Mutating a minibinder against bacterial acylphosphatase

The target is a bacterial acylphosphatase: MTTVNLIVKGKVQGVFFRAEAKENADKLGVKGWIKNQPDGNVEIMAKGSQEAIDAFIAWCRKGSKRAAVTDVIVTPLHLEDFGSFDIIR

The starting minibinder is: MSKKLEEYILNAKDDLVIQVADEVISKGKKVTKKSISKALAPALKPLREFLERMGKDANKVIKEIREKLYEEIIKEALERAKKLLKEKEKNQ

Co-folded model of the target and the binder:
């Protein structure tokens, strides 16, 4: 099991990015949370198998249909327990 | 209405607030209730397309937004747009 923090930069708020990310996370079995940051970025905490996390990061680099992702900053983390993947408002 | 669908609707509302406010600012329009309202109705089209692509009940979500959340979205988008305009003028 792998845990990462992701900072997604670009035009990523107001474009349904968080909702699409949740659909993808659920399909991949990735748990954690996603929220908008005040600076316009999206922050994600994600836990899953290394394969699931790699696939989820790859999706984040593409982004939702209307998003324009310019960077995804990945920070490996120690343990967190999550029961689902949640959008934080 | 299920808890999952209600959460989905609230998340869509939050994205609409951002989308509408940012559109008014990026297009250089006056920040008024009127300009925000004019931007909101067209924004429902990309939302519907998104919901349909995700396999969600777009008619139900759009109906809920129009019936229960429309004024709240306008209020919140106006507040966001005013804040963005103030920051833009401060940086000039």
């Amino acid at each position: 099991m792998t845990t990462v923090n992701l900072i997604v930069k670009g035009k990523v708020q107001g474009v349904f990015f968080r909702a699409e990310a949740k659909e993808n996370a659920d399909k991949l079995g990735v748990k954690g949370w996603i929220k908008n940051q005040p600076d316009g970025n999206v922050e994600i905490m994600a836990k899953g198998s290394q394969e699931a996390i790699d696939a989820f990061i790859a999706w984040c680099r593409k982004g939702s249909k209307r998003a324009a992702v310019t960077d995804v900053i990945v920070t490996p983390l120690h343990l967190e327990d999550f029961g689902s993947f949640d959008i934080i408002r | 209405m299920s808890k999952k669908l209600e959460e989905y609707i609230l998340n869509a509302k939050d994205d609409l607030v951002i989308q509408v406010a940012d559109e008014v600012i990026s297009k250089g329009k006056k920040v008024t209730k009127k300009s925000i309202s004019k931007a909101l109705a067209p924004a429902l089209k990309p939302l519907r397309e998104f919901l349909e692509r995700m396999g969600k009940d777009a008619n139900k979500v759009i109906k809920e937004i129009r019936e229960k959340l429309y004024e709240e979205i306008i209020k919140e988008a106006l507040e966001r747009a005013k804040k963005l305009l103030k920051e833009k003028e401060k940086n000039q």

All structures and changes in binding described here come from computation, not experiment.

Design 1, I18K/K56R, is heavily disfavored by the calculation against the starting sequence, our initial baseline. Binder Ile18 lies against target Gln13 and Gly14, and binder Lys56 forms a salt bridge with target Glu23. The mutant cannot be placed reliably. Arginine keeps the charge at 56, so lysine replacing a hydrophobic contact is the likelier culprit, though the two aren't separated.

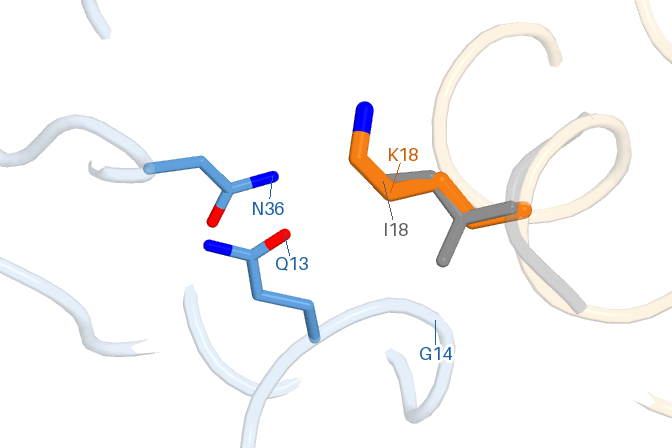
I18K near target Gln13, Gly14 and Asn36, with the old side chain gray, the new one orange and target residues blue. Each close-up shows one of several predicted models, with close polar atoms joined by dashes; the text counts only contacts that most of the models share.

Design 2, F50L/R53M, is expected to reduce affinity. Binder Phe50 covers target Phe16, Ala19 and Glu20, whereas the smaller leucine misses Ala19. Methionine gives up Arg53's salt bridge to target Glu20 and its contact with target Lys65. Either loss could matter.

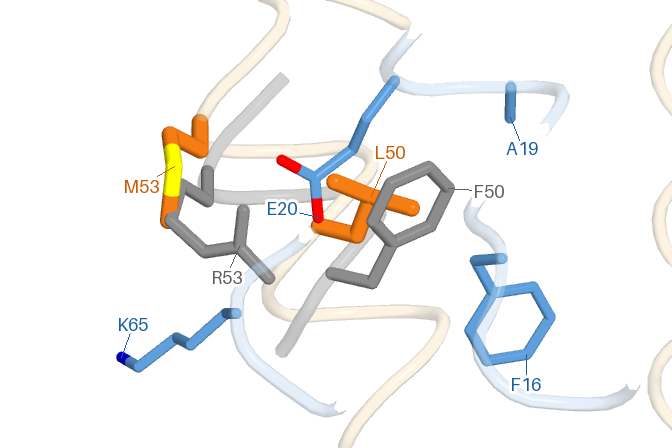
F50L/R53M with target Phe16, Ala19, Glu20 and Lys65.

Design 3, L47I, makes the modelled interaction much weaker. Both side chains, on the binder's second helix, touch target Phe16, but binder Met54 now loses target Glu20 and Lys56 loses its salt bridge. Isoleucine branches closer to the backbone, which may shift how this helix sits.

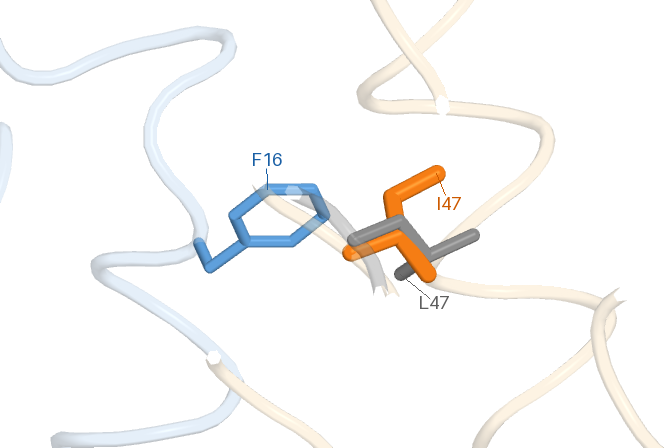
L47I beside target Phe16.

Design 4, D14K/D15L, underperforms badly in silico. Binder Asp14 pairs with target Arg89, while Asp15 pairs with target Arg18, hydrogen bonds to the backbone of Gly14 and rests on Phe16. No dependable binding mode emerges for the mutant, plausibly because an arginine-rich patch now faces a lysine and a leucine instead of acids.

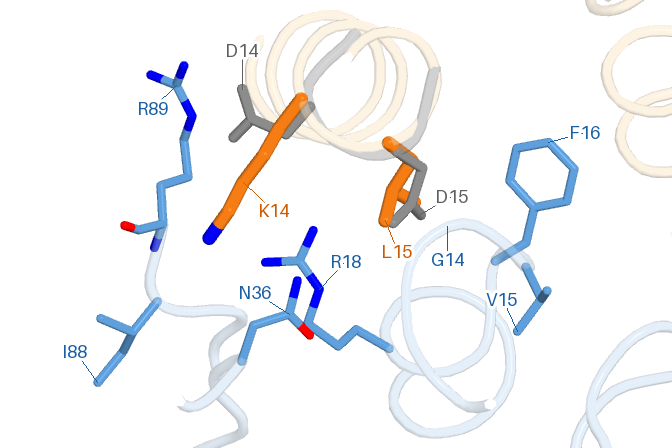
D14K/D15L laid onto the baseline pose, with target Gly14, Phe16, Arg18 and Arg89 among the residues drawn.

Design 5, K13E, is disfavored by the calculation. Binder Lys13 sits near the like charge of target Arg89, so a reversal sounds helpful, but the glutamate only grazes that arginine. Binder Lys4 even gains a salt bridge to target Glu23, leaving the decline unexplained by the contacts.

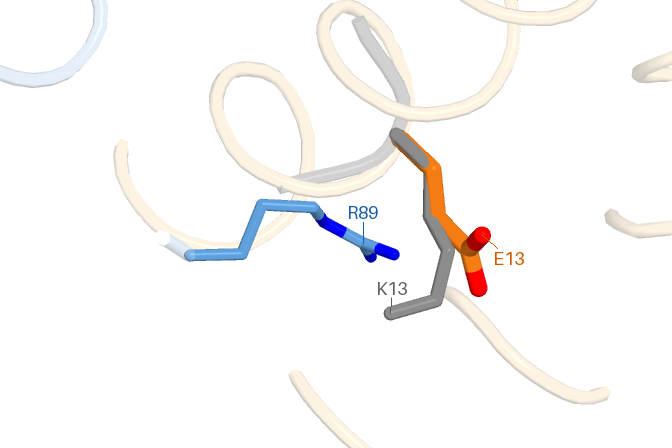
K13E next to target Arg89.

In design 6, N11D, the modelled interface deteriorates. Asn11, on the binder's first helix, leans on target Ile87. Aspartate makes only glancing contact with Ile87, Arg18 and Arg89, so it probably puts a charge beside a hydrophobic residue without earning a salt bridge.

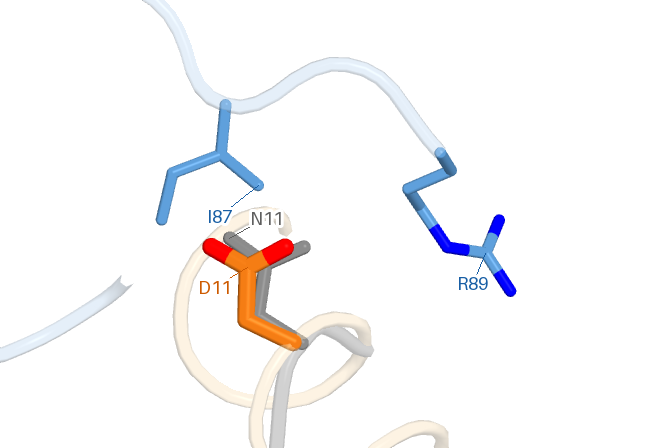
N11D with target Ile87 and Arg89.

Design 7, L10M/D15Y, is expected to reduce affinity sharply. Methionine keeps binder Leu10's contact with target Arg89. Tyrosine still touches target Phe16, but Asp15's backbone hydrogen bond and its salt bridge to target Arg18 are gone, and neighboring contacts rearrange. That points toward position 15 without isolating it.

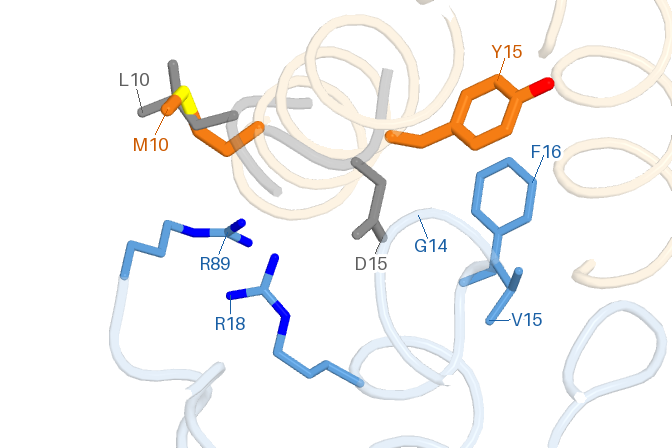
L10M/D15Y with target Gly14, Val15, Phe16, Arg18 and Arg89.

With design 8, Q19R, the modelled interaction gets weaker. Binder Gln19 only brushes target Gly14 and Phe16. Arginine makes firmer contact with Gly14 but brings its charge close to target Arg66, and that repulsion may outweigh the gain.

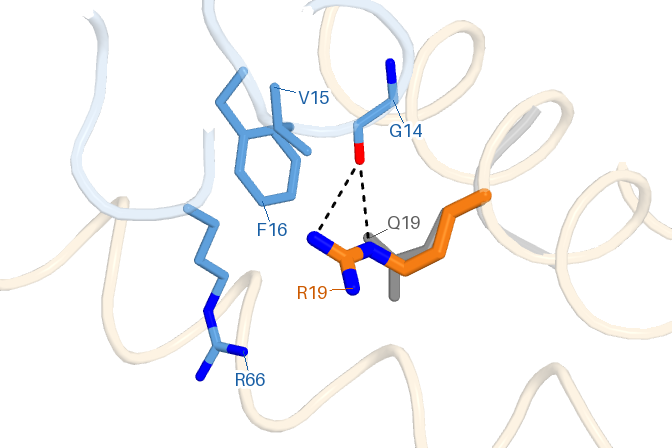
Q19R near target Gly14, Val15, Phe16 and Arg66.

Design 9, Y8F/N11V, outperforms the baseline in silico and replaces it. Binder Tyr8 hardly reaches target Ala19, whereas phenylalanine settles against it. Valine keeps Asn11's contact with target Ile87 and adds Arg89, while binder Arg53 lets go of target Lys65. Less polar side chains plausibly suit these surfaces, but neither mutation can be credited alone.

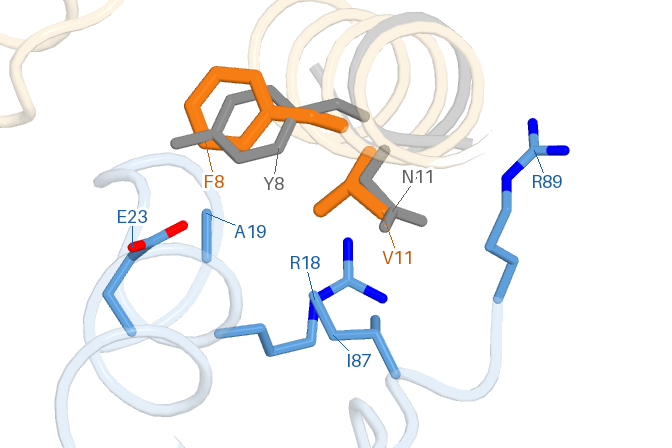
Y8F/N11V with target Arg18, Ala19, Glu23, Ile87 and Arg89.

Design 10, V11I/L47I, underperforms the new baseline in silico. Binder Ile11 touches target Ile87 and Arg89 just as valine does, and Ile47 still meets target Phe16. Binder Met54 again loses target Glu20, as with L47I alone, so position 47 is the main suspect.

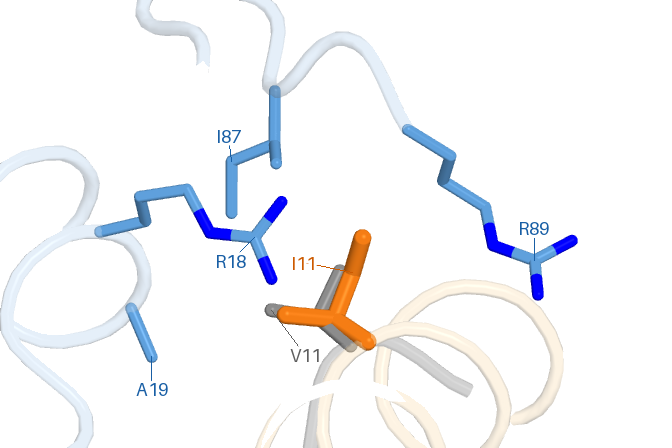
V11I with target Arg18, Ala19, Ile87 and Arg89.

Design 11, V11N/K68E, leaves predicted affinity about the same, so the baseline stands. The restored asparagine keeps target Ile87 but drops Arg89, and the binder's Phe8 contact and Lys56 salt bridge also lapse. Position 68, on the binder's third helix, has no lasting target contact either way. This cautions against attributing the earlier gain to valine alone.

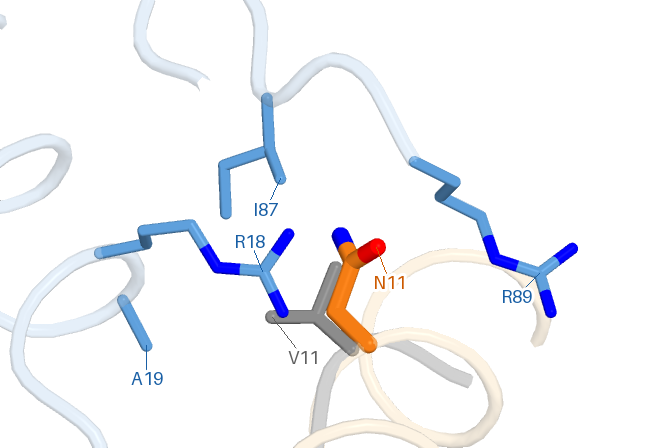
V11N with target Arg18, Ala19, Ile87 and Arg89.

Design 12, D15H, is strongly disfavored by the calculation. In this baseline, binder Asp15 nestles against target Gly14 and Phe16, hydrogen bonds to the Phe16 backbone and pairs with Arg18. Histidine alone is enough to leave the binder without a credible placement. Together with the leucine and tyrosine variants, this suggests the site needs a small, negatively charged side chain.

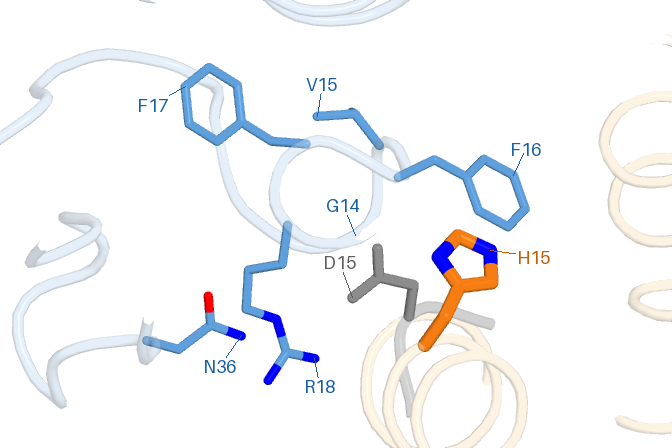
D15H with target Gly14, Val15, Phe16, Phe17, Arg18 and Asn36.

In design 13, P46H, the modelled interface improves, and this becomes the baseline. Pro46, on the binder's second helix, simply rests against target Arg66. Histidine keeps that contact and adds a hydrogen bond, and binder Gln19 gains another to the backbone of target Gly14. These apparently outweigh the loss of binder Glu49's salt bridge to Arg66 and Phe8's contact with target Ala19.

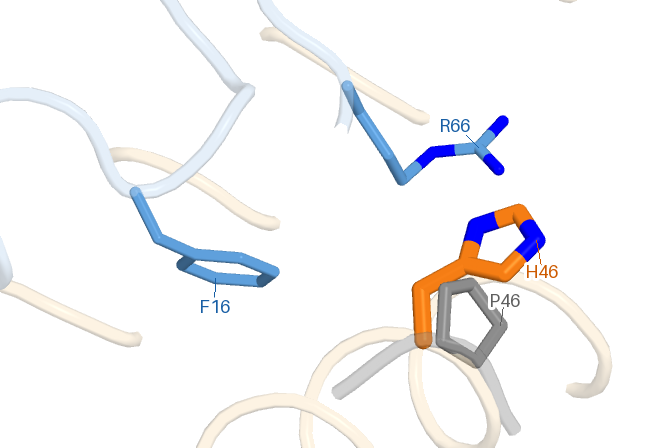
P46H with target Phe16 and Arg66.

Design 14, L47I/K56E, is expected to reduce affinity. Binder Ile47 still touches target Phe16, but Phe50 no longer does, Met54 once more loses target Glu20, and Gln19's hydrogen bond disappears. Glutamate at 56 cannot keep the salt bridge to target Glu23. Both mutations could contribute.

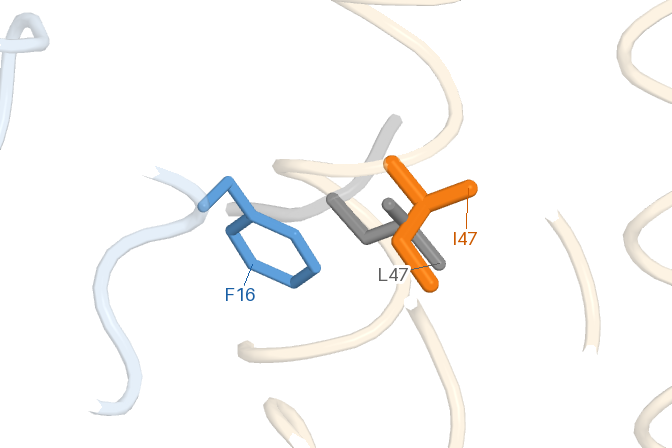
L47I beside target Phe16.

Design 15, F8Y/L51G, performs about level with the baseline in silico and is not kept. Tyrosine sits against target Ala19, which binder Phe8 now only skims, and position 51 has no persistent target contact as leucine or glycine. Either aromatic seems acceptable at 8.

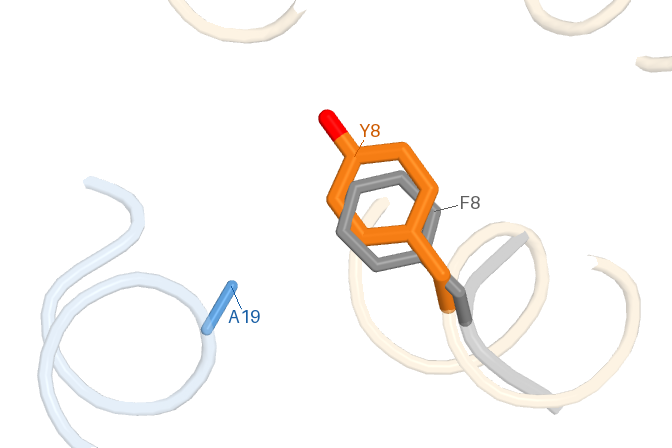
F8Y beside target Ala19.

With design 16, F8Y/K13A, the modelled interaction is essentially unchanged, and the baseline stays. Binder Tyr8 again meets target Ala19, and alanine removes the positive charge near target Arg89. As with K13E, relieving that apparent repulsion brings no predicted benefit, so it is probably minor.

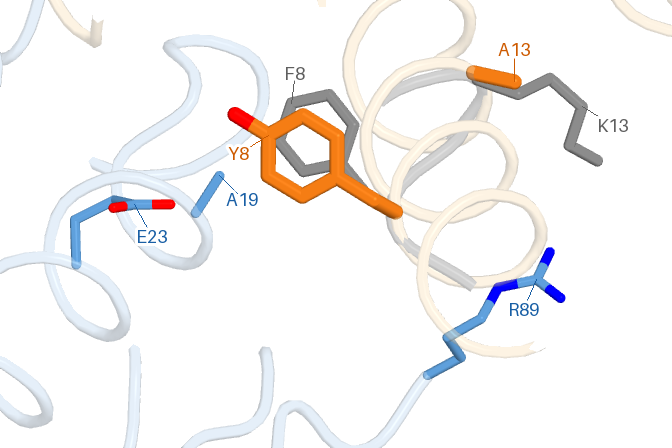
F8Y/K13A with target Ala19, Glu23 and Arg89.

Design 17, S26E/K82R, is neither favored nor disfavored by the calculation, and is not carried forward. Binder Ser26 has no stable target contact, while glutamate forms a salt bridge with target Lys11. Binder position 82 stays off the interface. An exposed ion pair at the edge may gain little over being in water.

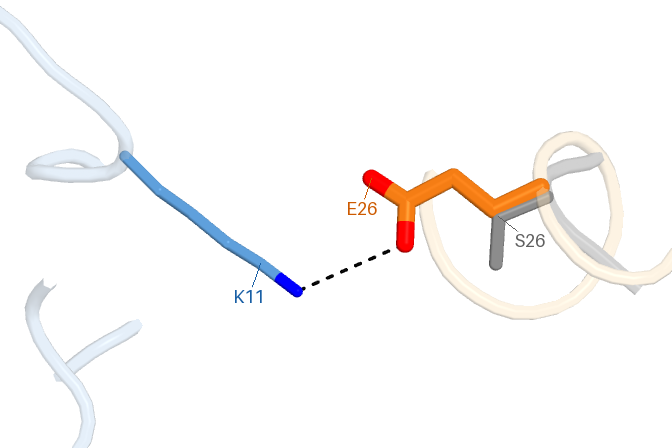
S26E with target Lys11.

The best design overall is design 13, carrying Y8F/N11V/P46H. It far outperforms the start in silico, with a confidently modelled interface. Its sequence is: MSKKLEEFILVAKDDLVIQVADEVISKGKKVTKKSISKALAPALKHLREFLERMGKDANKVIKEIREKLYEEIIKEALERAKKLLKEKEKNQ

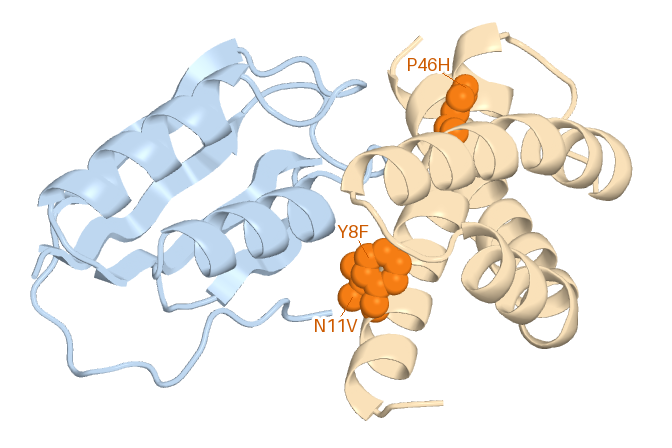
The final complex, with the target pale blue, the binder pale orange and side chains that differ from the start as orange spheres.

For this target, the predictions favor a binder that surrounds the Gln13 to Phe16 loop and engages the nearby arginines. On the binder's first helix, the clearest requirement is Asp15, which meets both the loop backbone and target Arg18. The models also keep binder Asp14 paired with target Arg89 and hydrophobic Ile18 against the loop, although those were only mutated alongside other positions. Binder position 11 suits an uncharged side chain against target Ile87, and position 8 accepts phenylalanine or tyrosine.

On the binder's second helix, the predictions favor His46 hydrogen bonding to target Arg66, and Leu47 and Phe50 covering target Phe16. Beyond them, binder Met54 lies against target Glu20 and Glu23, which pair with binder Arg53 and Lys56 respectively.

The calculations argue against replacing binder Asp15, or placing isoleucine at 47, arginine at 19, or an acid at 11 or 13. Adding a peripheral salt bridge or removing a nearby like charge is not, in these designs, enough to raise predicted affinity.